Mutating a minibinder against a gammaproteobacterial glutamyl-tRNA synthetase

Target, glutamyl-tRNA synthetase (possibly a single domain of it): MKLLGERCKTLKEMAQSCRYFYEDFAEFDADAAKKHLRPVARQPLEVVRDKLAAITDWTAENVHHAIQATADELEVGMGKVGMPLRVAVTGAGQSPALDVTVHAIGKTRSIERINKALDFIAERENQQ

Starting binder: SYEEILKELVEELKPIFAEEIKNYEKTISERLLYEIARWYYFVHILGSEEEYYNEEFGELENQ

Backbone model:
């Protein structure tokens, strides 16, 4: 299939929005953080962080299982865990499949970003 | 077909990502390119981002 000019532009824009796979970001997207990094997301983020840290074989499949296990433990839908996790690890509100995204970012960097998201939540609560 | 469209998108994304990451000394896996292509397909070709996340999580419709 041949690319039209608009398709080529949108593919490039989407690729440019994927910088979180290979560089750190300074701040969360304001709208995404306002929507998803709220006090209710603290427990899902803490539980999923701990389950991700416990993974010994770092694969996209085991990342998926950690997310599902978090949702199961807290008795919430996957989106209640996945959406705040997506913002935490990417700084944005949209990404490709989360398990592949977290896997590609890597365990250490993912945990650091989750901790920054938890700090963000705590700081917002202190500032009202 | 759906599979042929995704293969074409992956091939289109390769040079774009190669340019975007050339200064980071990194490569991007075929698995990740496929999932980015799939994400693009649902968002920009089907226009159904909600369907993409429902398929990914499976929980949004079955809660």
């Amino acid at each position: 299939m041949k690319l039209l000019g608009e398709r080529c532009k949108t593919l490039k824009e989407m690729a440019q929005s994927c910088r979180y796979f290979y560089e750190d970001f300074a701040e969360f997207d304001a709208d995404a953080a306002k929507k998803h990094l709220r006090p209710v997301a603290r427990q899902p983020l803490e539980v999923v962080r701990d389950k991700l840290a416990a993974i010994t074989d770092w694969t996209a499949e085991n990342v998926h299982h950690a997310i599902q296990a978090t949702a199961d433990e807290l008795e919430v839908g996957m989106g209640k865990v996945g959406m705040p996790l997506r913002v935490a690890v990417t700084g944005a509100g949209q990404s490709p499949a989360l398990d592949v995204t977290v896997h590609a970012i890597g365990k250490t960097r993912s945990i650091e970003r989750i901790n920054k998201a938890l700090d963000f939540i705590a700081e917002r609560e202190n500032q009202q | 077909s759906y599979e042929e469209i995704l293969k074409e998108l992956v091939e289109e994304l390769k040079p774009i990502f190669a340019e975007e990451i050339k200064n980071y000394e990194k490569t991007i896996s075929e698995r990740l390119l496929y999932e980015i292509a799939r994400w693009y397909y649902f968002v920009h070709i089907l226009g159904s981002e909600e369907e993409y996340y429902n398929e990914e999580f499976g929980e949004l419709e079955n809660q």

All structures and binding effects here were computed rather than measured, so they may be mistaken.

1. Modeling suggested that, with E8V and W39T, the binder lost much of its affinity for the target. In the starting design, Trp39 on binder helix 2 lay against target Met14, Gln94, Ser95 and Pro96 and hydrogen-bonded to the Ser95 backbone, while binder Glu8 had no stable partner. The mutant could not be placed reliably on the target. Threonine is far too small to cover the same surface as an indole, which made W39T the likelier cause, though it was not tested alone. The starting design remained the reference.

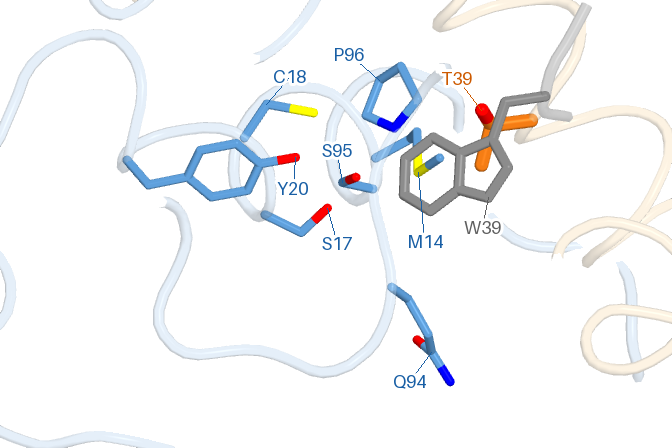
W39T beside target Met14, Gln94, Ser95 and Pro96, with the old side chain in gray, the new one in orange and target residues in blue. Only one of the repeated predictions is pictured each time, with dashes for its possible hydrogen bonds; the text counts only contacts that most of the models share.

2. In silico, E12L lowered affinity for the target. Glu12 on binder helix 1 had formed a salt bridge with target Arg7 and rested against target Leu11. Leucine kept the nonpolar contact but had no charge to offer the arginine. Binder Trp39 picked up target Cys18, which apparently did not make up for the missing ion pair, and the mutation was dropped.

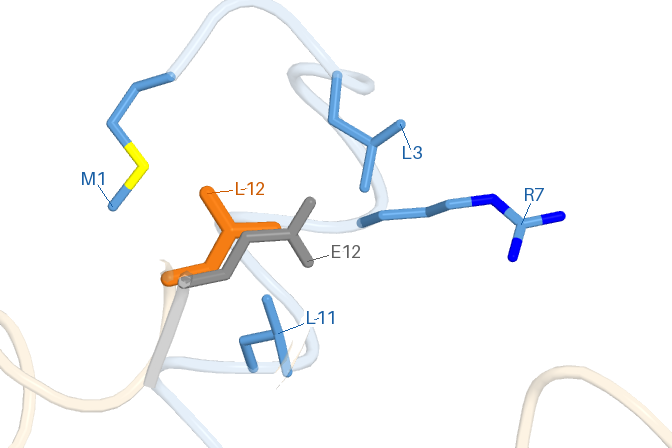
E12L with target Arg7 and Leu11.

3. The E8L and E49S pair was predicted to hurt binding. Glu49 on binder helix 3 had touched target Gln94 and hydrogen-bonded to it, whereas binder Glu8 had no lasting contact. Serine may be too short to reach that glutamine, but the mutant gave no trustworthy bound structure in which to check this. The reference was unchanged.

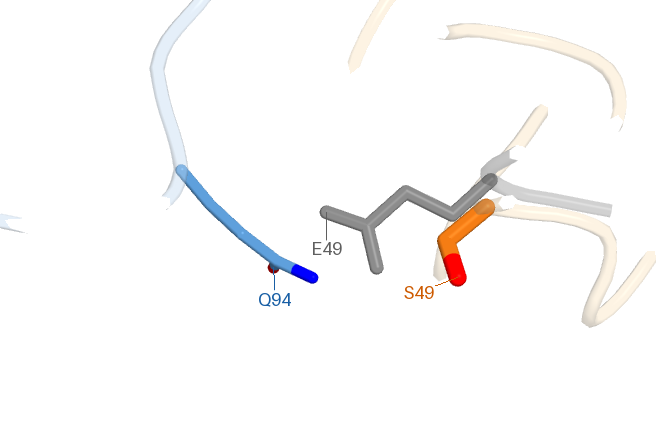
E49S with target Gln94.

4. Modeling suggested that, upon H44Y, the binder gained affinity. His44 on binder helix 2 had contacted only target Thr10, and tyrosine reached target Met14 as well. Binder Ile36 also came against that methionine, while binder Glu20 lost its hydrogen bond to target Gln16. The larger ring probably helped bury Met14, whose flexible, sulfur-containing side chain suits aromatic neighbors. The H44Y design became the reference.

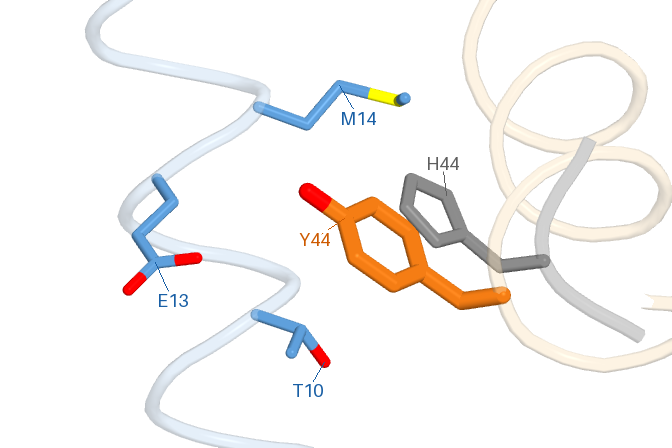
H44Y with target Thr10, Glu13 and Met14.

5. In silico, E20W reduced affinity. Glu20 on binder helix 1 had only grazed target Ala15, Gln16, Arg19 and Tyr22 in this reference. Tryptophan settled against Arg19 and Tyr22, and binder Ile36 gained target Cys18. The added contacts did not explain the loss, although a bulky ring may have been a poor trade for a negative charge near an arginine. The mutation was not kept.

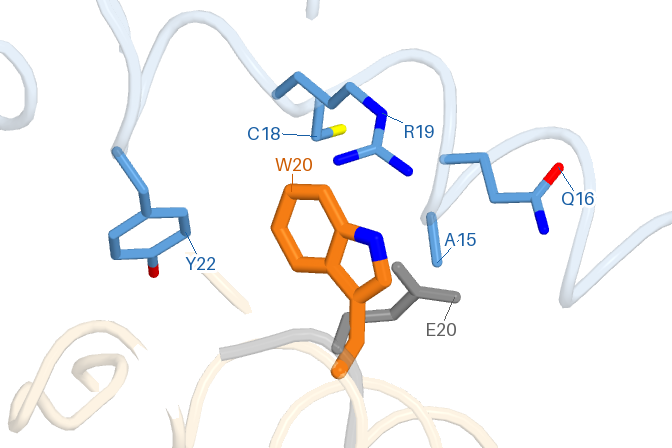
E20W with target Ala15, Gln16, Arg19 and Tyr22.

6. The I16H and I36L combination was predicted to hurt binding badly. Binder Ile16 had lain against target Leu11 and Lys12, and histidine held on to Lys12 alone. Binder Leu36 met target Met14 and Pro96 just as isoleucine had. Some packing appeared elsewhere, but in the binder's loop Tyr24 lost its hydrogen bond to target Glu23 and Lys26 left target Tyr22. A polar ring plausibly suited the Leu11 surface poorly, though the altered branching at binder position 36 could also have mattered. Both mutations were discarded.

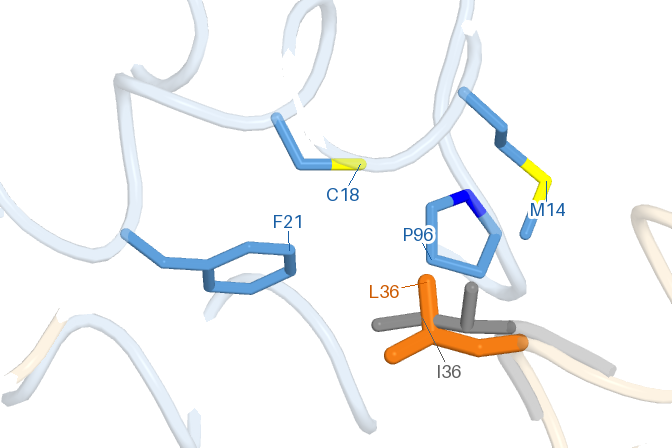
I36L with target Met14, Cys18, Phe21 and Pro96.

7. Modeling suggested that, with L32A and Y40F, the binder lost a great deal of affinity. Binder Leu32 had leaned on target Phe21, whereas alanine merely brushed target Val100. Binder Phe40 still covered target Thr10, Leu11 and Met14, but without the tyrosine hydroxyl it could not hydrogen-bond to Thr10. Binder Ile36 and Val43 also came away from target Met14. Either the lost bulk or the lost hydrogen bond could have loosened helix 2, and the H44Y design stayed the reference.

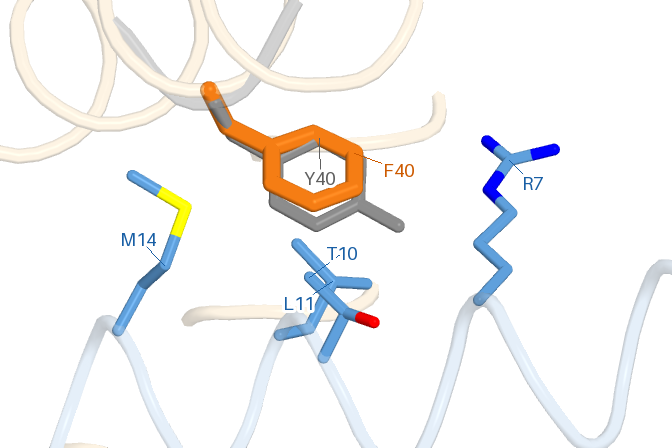
Y40F with target Thr10, Leu11 and Met14.

8. In silico, E8L with E61R cut affinity sharply. In this reference, unlike the starting design, binder Glu8 formed a salt bridge with target Arg7, which leucine hardly reached. Binder position 61, in the tail, had no stable target partner as either glutamate or arginine. The broken ion pair was the most visible cause, but both mutations also made the binder less negative, which may be unfavorable at a site with several arginines. Neither was kept.

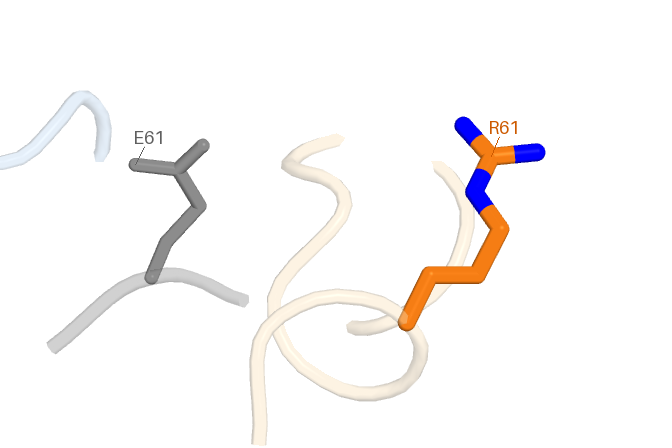
E61R, with the old binder overlaid on the new pose and no target residue near enough to draw.

9. The E12W change was predicted to hurt binding severely. Like leucine in step 2, tryptophan stayed on target Leu11 and gave up the salt bridge to target Arg7. Binder Glu8 lost its own bridge to that arginine too, binder Tyr40 lost its hydrogen bond to target Thr10, and binder Val43 left target Met14. The large ring seemed to disturb its neighborhood as well as remove a useful charge, so Glu12 stayed.

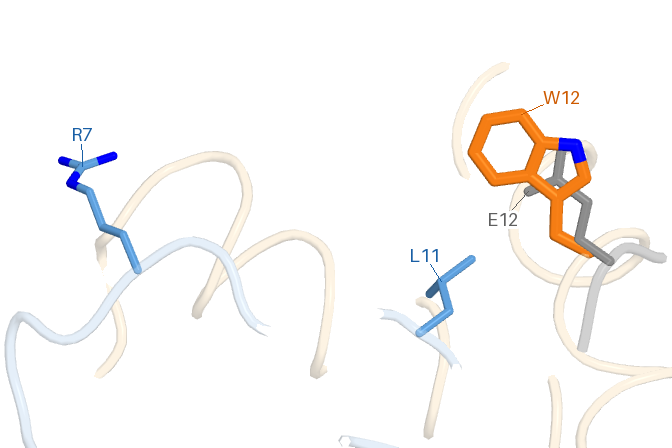
E12W with target Arg7 and Leu11.

10. Modeling suggested that, with Y52F and Q63A, the binder roughly retained its affinity. Phe52 on binder helix 3 kept the ring against target Pro96 but lost tyrosine's hydrogen bond to the backbone of target Ala97. At the binder's C-terminus, a backbone hydrogen bond between Gln63 and target Lys80 disappeared. Both bonds appeared dispensable, perhaps because water could replace them. With no clear gain, the reference stood.

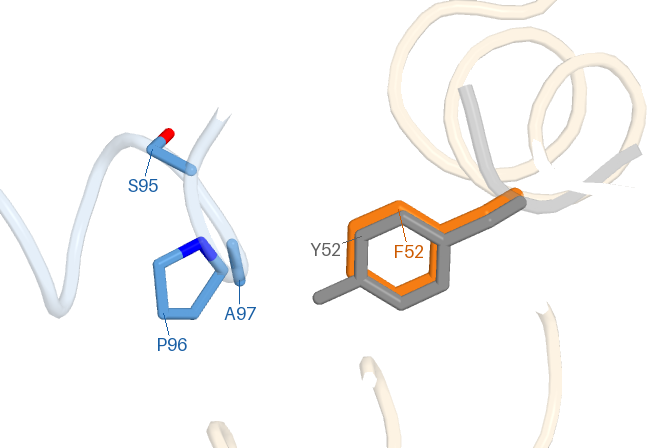
Y52F with target Ser95, Pro96 and Ala97.

11. In silico, E12L with I36E greatly lowered affinity, and no reliable complex emerged. Binder Ile36 had sat against target Met14 and Pro96, a nonpolar setting where a carboxylate would have to shed water without finding a countercharge. E12L, which removed a partner of target Arg7, had already been unfavorable alone in the starting design. The two costs probably added up, and neither mutation went forward.

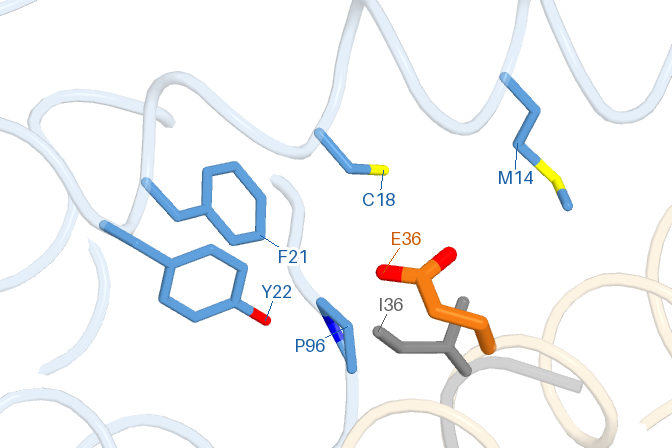
I36E with target Met14, Cys18, Phe21 and Pro96.

12. The K26V and Y44H pair was predicted to help binding. Lys26 in the binder's loop had rested on target Tyr22 with its positive charge close to target Arg109. Valine kept the Tyr22 contact without that charge. Restoring binder His44 gave up this position's contact with target Met14 and left the one with Thr10. Because Y44H undid step 4, this design differed from the start by K26V alone, so the gain over the start belonged to valine, probably through relief of charge repulsion. It became the new reference.

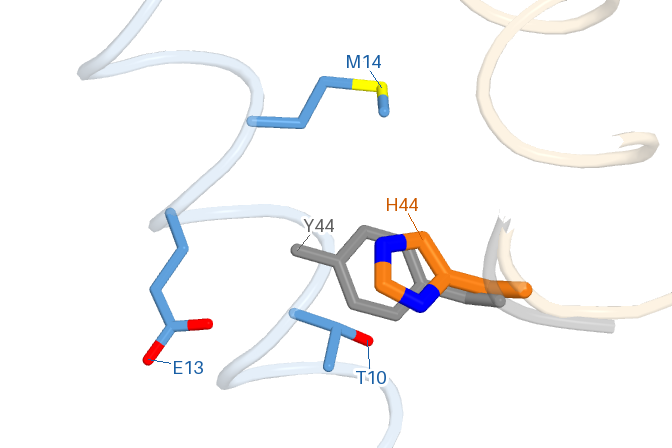
Y44H with target Thr10, Glu13 and Met14.

13. Modeling suggested that, upon W39N and Y40L, the binder suffered a large loss of affinity. Binder Asn39 touched target Pro96 and hydrogen-bonded to the Ser95 backbone, but no longer reached Met14 or Gln94 as tryptophan had. Binder Leu40 stayed against target Thr10, Leu11 and Met14 without the hydrogen bond to Thr10. Binder Val43 and Tyr52 also lost packing. Shrinking both aromatics likely hollowed out the center of the interface, and the K26V design remained the reference.

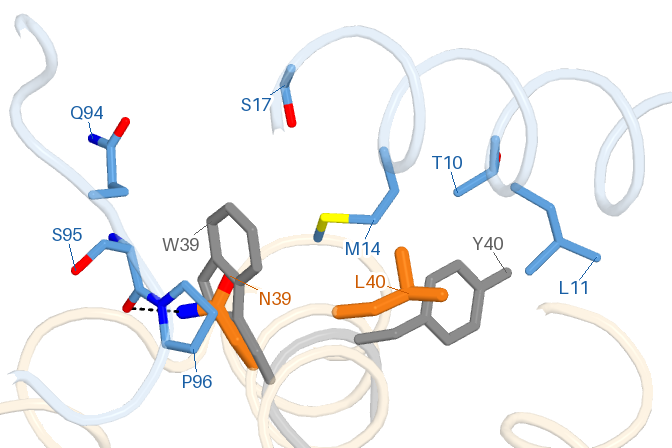
W39N and Y40L with target Thr10, Leu11, Met14, Gln94, Ser95 and Pro96.

14. In silico, E20L left affinity about where it was. Binder Glu20 formed a salt bridge with target Arg19 in this reference, and leucine instead lay against target Ala15 and Gln16. Elsewhere, binder Leu9 gained target Leu11 while binder Ile36 slipped off target Met14 and Pro96. The new nonpolar contacts may have roughly offset the losses. The mutation was not carried forward.

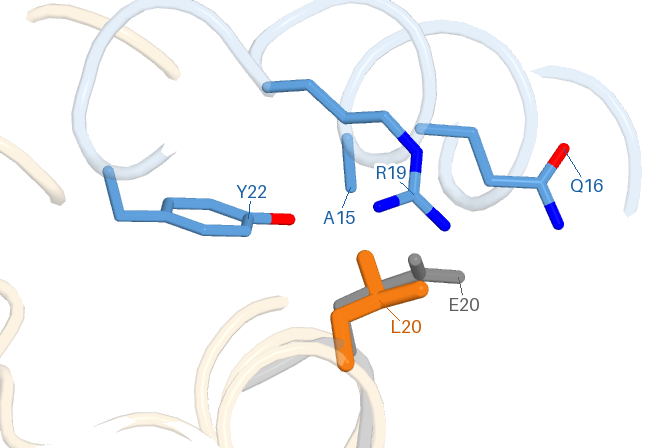
E20L with target Ala15, Gln16 and Arg19.

15. The E12L and Y40F combination was predicted to weaken binding greatly. Binder Leu12 contacted target Leu4 and Leu11, and binder Phe40 kept tyrosine's packing partners. However, target Arg7 lost its salt bridges to binder positions 8 and 12, and target Thr10 lost its hydrogen bond to binder position 40. As in step 9, nonpolar contact seemed unable to replace this polar cluster, though each mutation's share was unclear. Both were dropped.

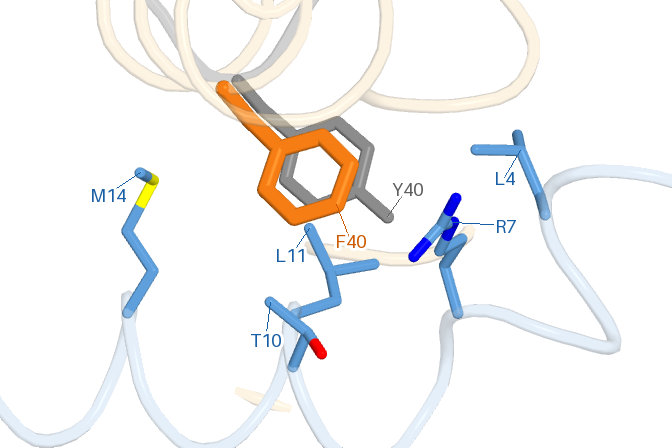
Y40F with target Arg7, Thr10, Leu11 and Met14.

16. Modeling suggested that, upon L60D, the binder kept about the same affinity. Leu60 in the binder's tail had only skimmed target Gly79, and aspartate found no lasting partner. A position so loosely engaged could presumably leave a charge out in the solvent at little cost. The reference did not change.

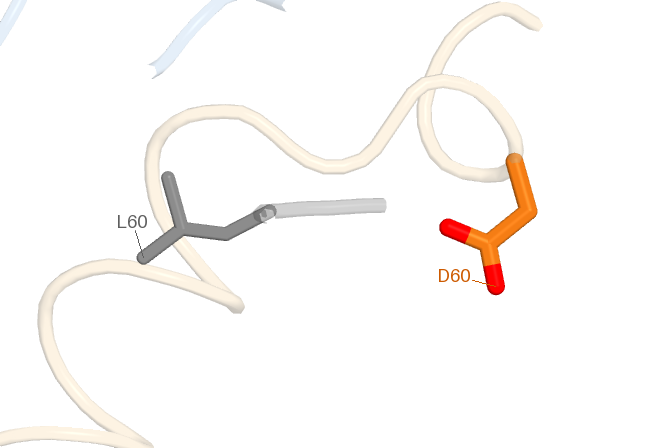
L60D, with the old binder superimposed on the new pose and no target residue close enough to show.

17. In silico, L9M with F57I lowered affinity steeply. Phe57 on binder helix 3 had lain over target Met78, Gly82 and Met83, where glycine's lack of a side chain leaves room for a flat ring. Isoleucine made only glancing contact with target Met78 and Gly79. Binder Met9 engaged target Arg7 more fully than leucine had. Losing the ring looked the more likely cause, although the mutations were not separated, and neither was kept.

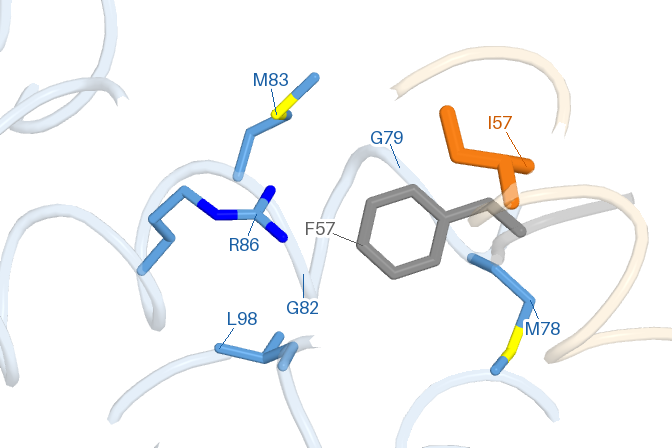
F57I with target Met78, Gly79, Gly82 and Met83.

18. The E20V and H44Q pair was predicted to hurt binding badly. Binder Val20 traded the salt bridge with target Arg19 for contact with target Tyr22. Binder Gln44 touched target Thr10 as histidine had, and binder Ile36 left target Met14. Step 14 had tolerated the same losses, so the contacts did not account for this drop. Valine's low helix propensity or the missing ring at binder position 44 may have contributed. The reference stood.

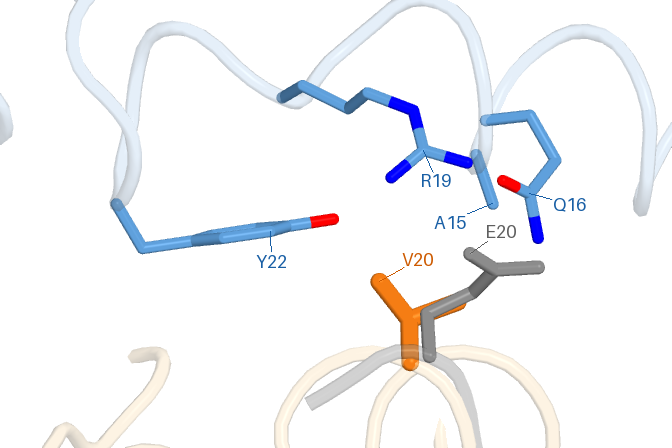
E20V with target Arg19 and Tyr22.

19. Modeling suggested that, with L32F and F57Y, the binder lost much of its affinity. Binder Phe32 kept leucine's contacts with target Phe21 and Ala104 and added Val100. Binder Tyr57, however, only brushed target Met78, Gly82, Arg86 and Leu98, where phenylalanine had sat firmly on Met78, Gly82 and Met83. The hydroxyl may not have fitted that nonpolar spot, though crowding at binder position 32 could not be excluded. Both mutations were discarded.

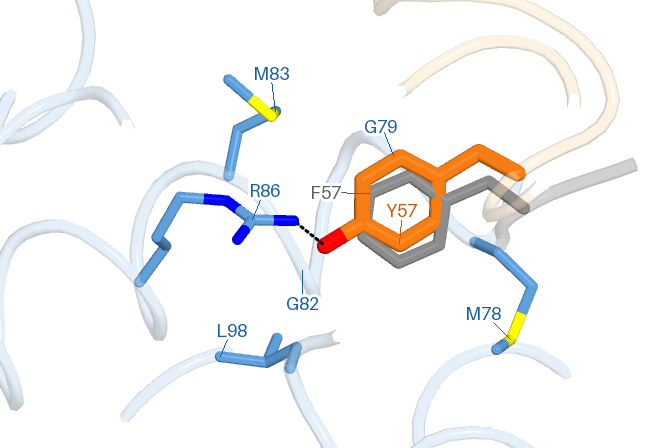
F57Y with target Met78, Gly82, Met83, Arg86 and Leu98.

The best design overall came from step 12. It differed from the start only by K26V and was predicted to bind far better, with a confidently modeled interface.

Final binder: SYEEILKELVEELKPIFAEEIKNYEVTISERLLYEIARWYYFVHILGSEEEYYNEEFGELENQ

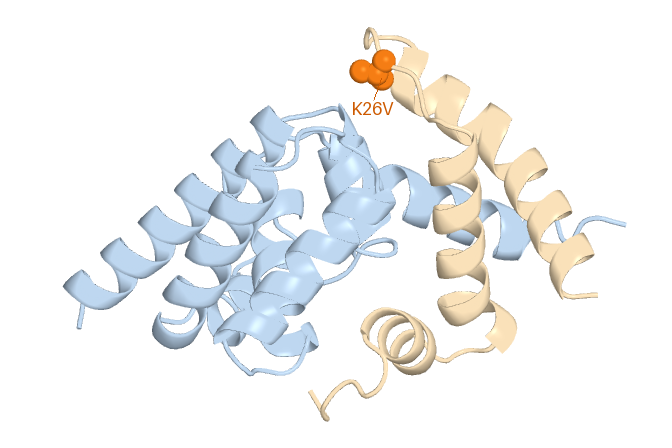
The whole final complex, with the target in pale blue, the binder in pale orange and the K26V side chain as orange spheres.

Taken together, the predictions favored an aromatic and nonpolar center. Binder Trp39 spanned target Met14 and the Gln94 to Pro96 loop with nonpolar Ile36 beside it, and binder Phe57 covered the patch around target Gly82. Binder Ile16 and Leu32 supplied aliphatic contacts to target Leu11 and Phe21, respectively. These positions were only changed in double mutants, so their individual importance remained an inference.

Around that center, the predictions favored matching the target's charges and polar groups. That meant glutamate at binder position 12, and probably 8, facing target Arg7, and probably tyrosine at binder position 40 to hydrogen-bond with target Thr10. At binder position 26, it meant an uncharged side chain such as valine on target Tyr22. Tyrosine beat histidine at binder position 44 but was never tried alongside Val26. The binder tolerated Leu20, Phe52, Asp60 and Ala63 without clear benefit.

The models argued against placing a positive charge near target Arg109, trading the acidic partners of target Arg7 for hydrophobic residues, and putting tryptophan at binder position 12 or 20. Less directly, they also argued against shrinking the central aromatics or adding polar groups at binder positions 16, 36 and 57.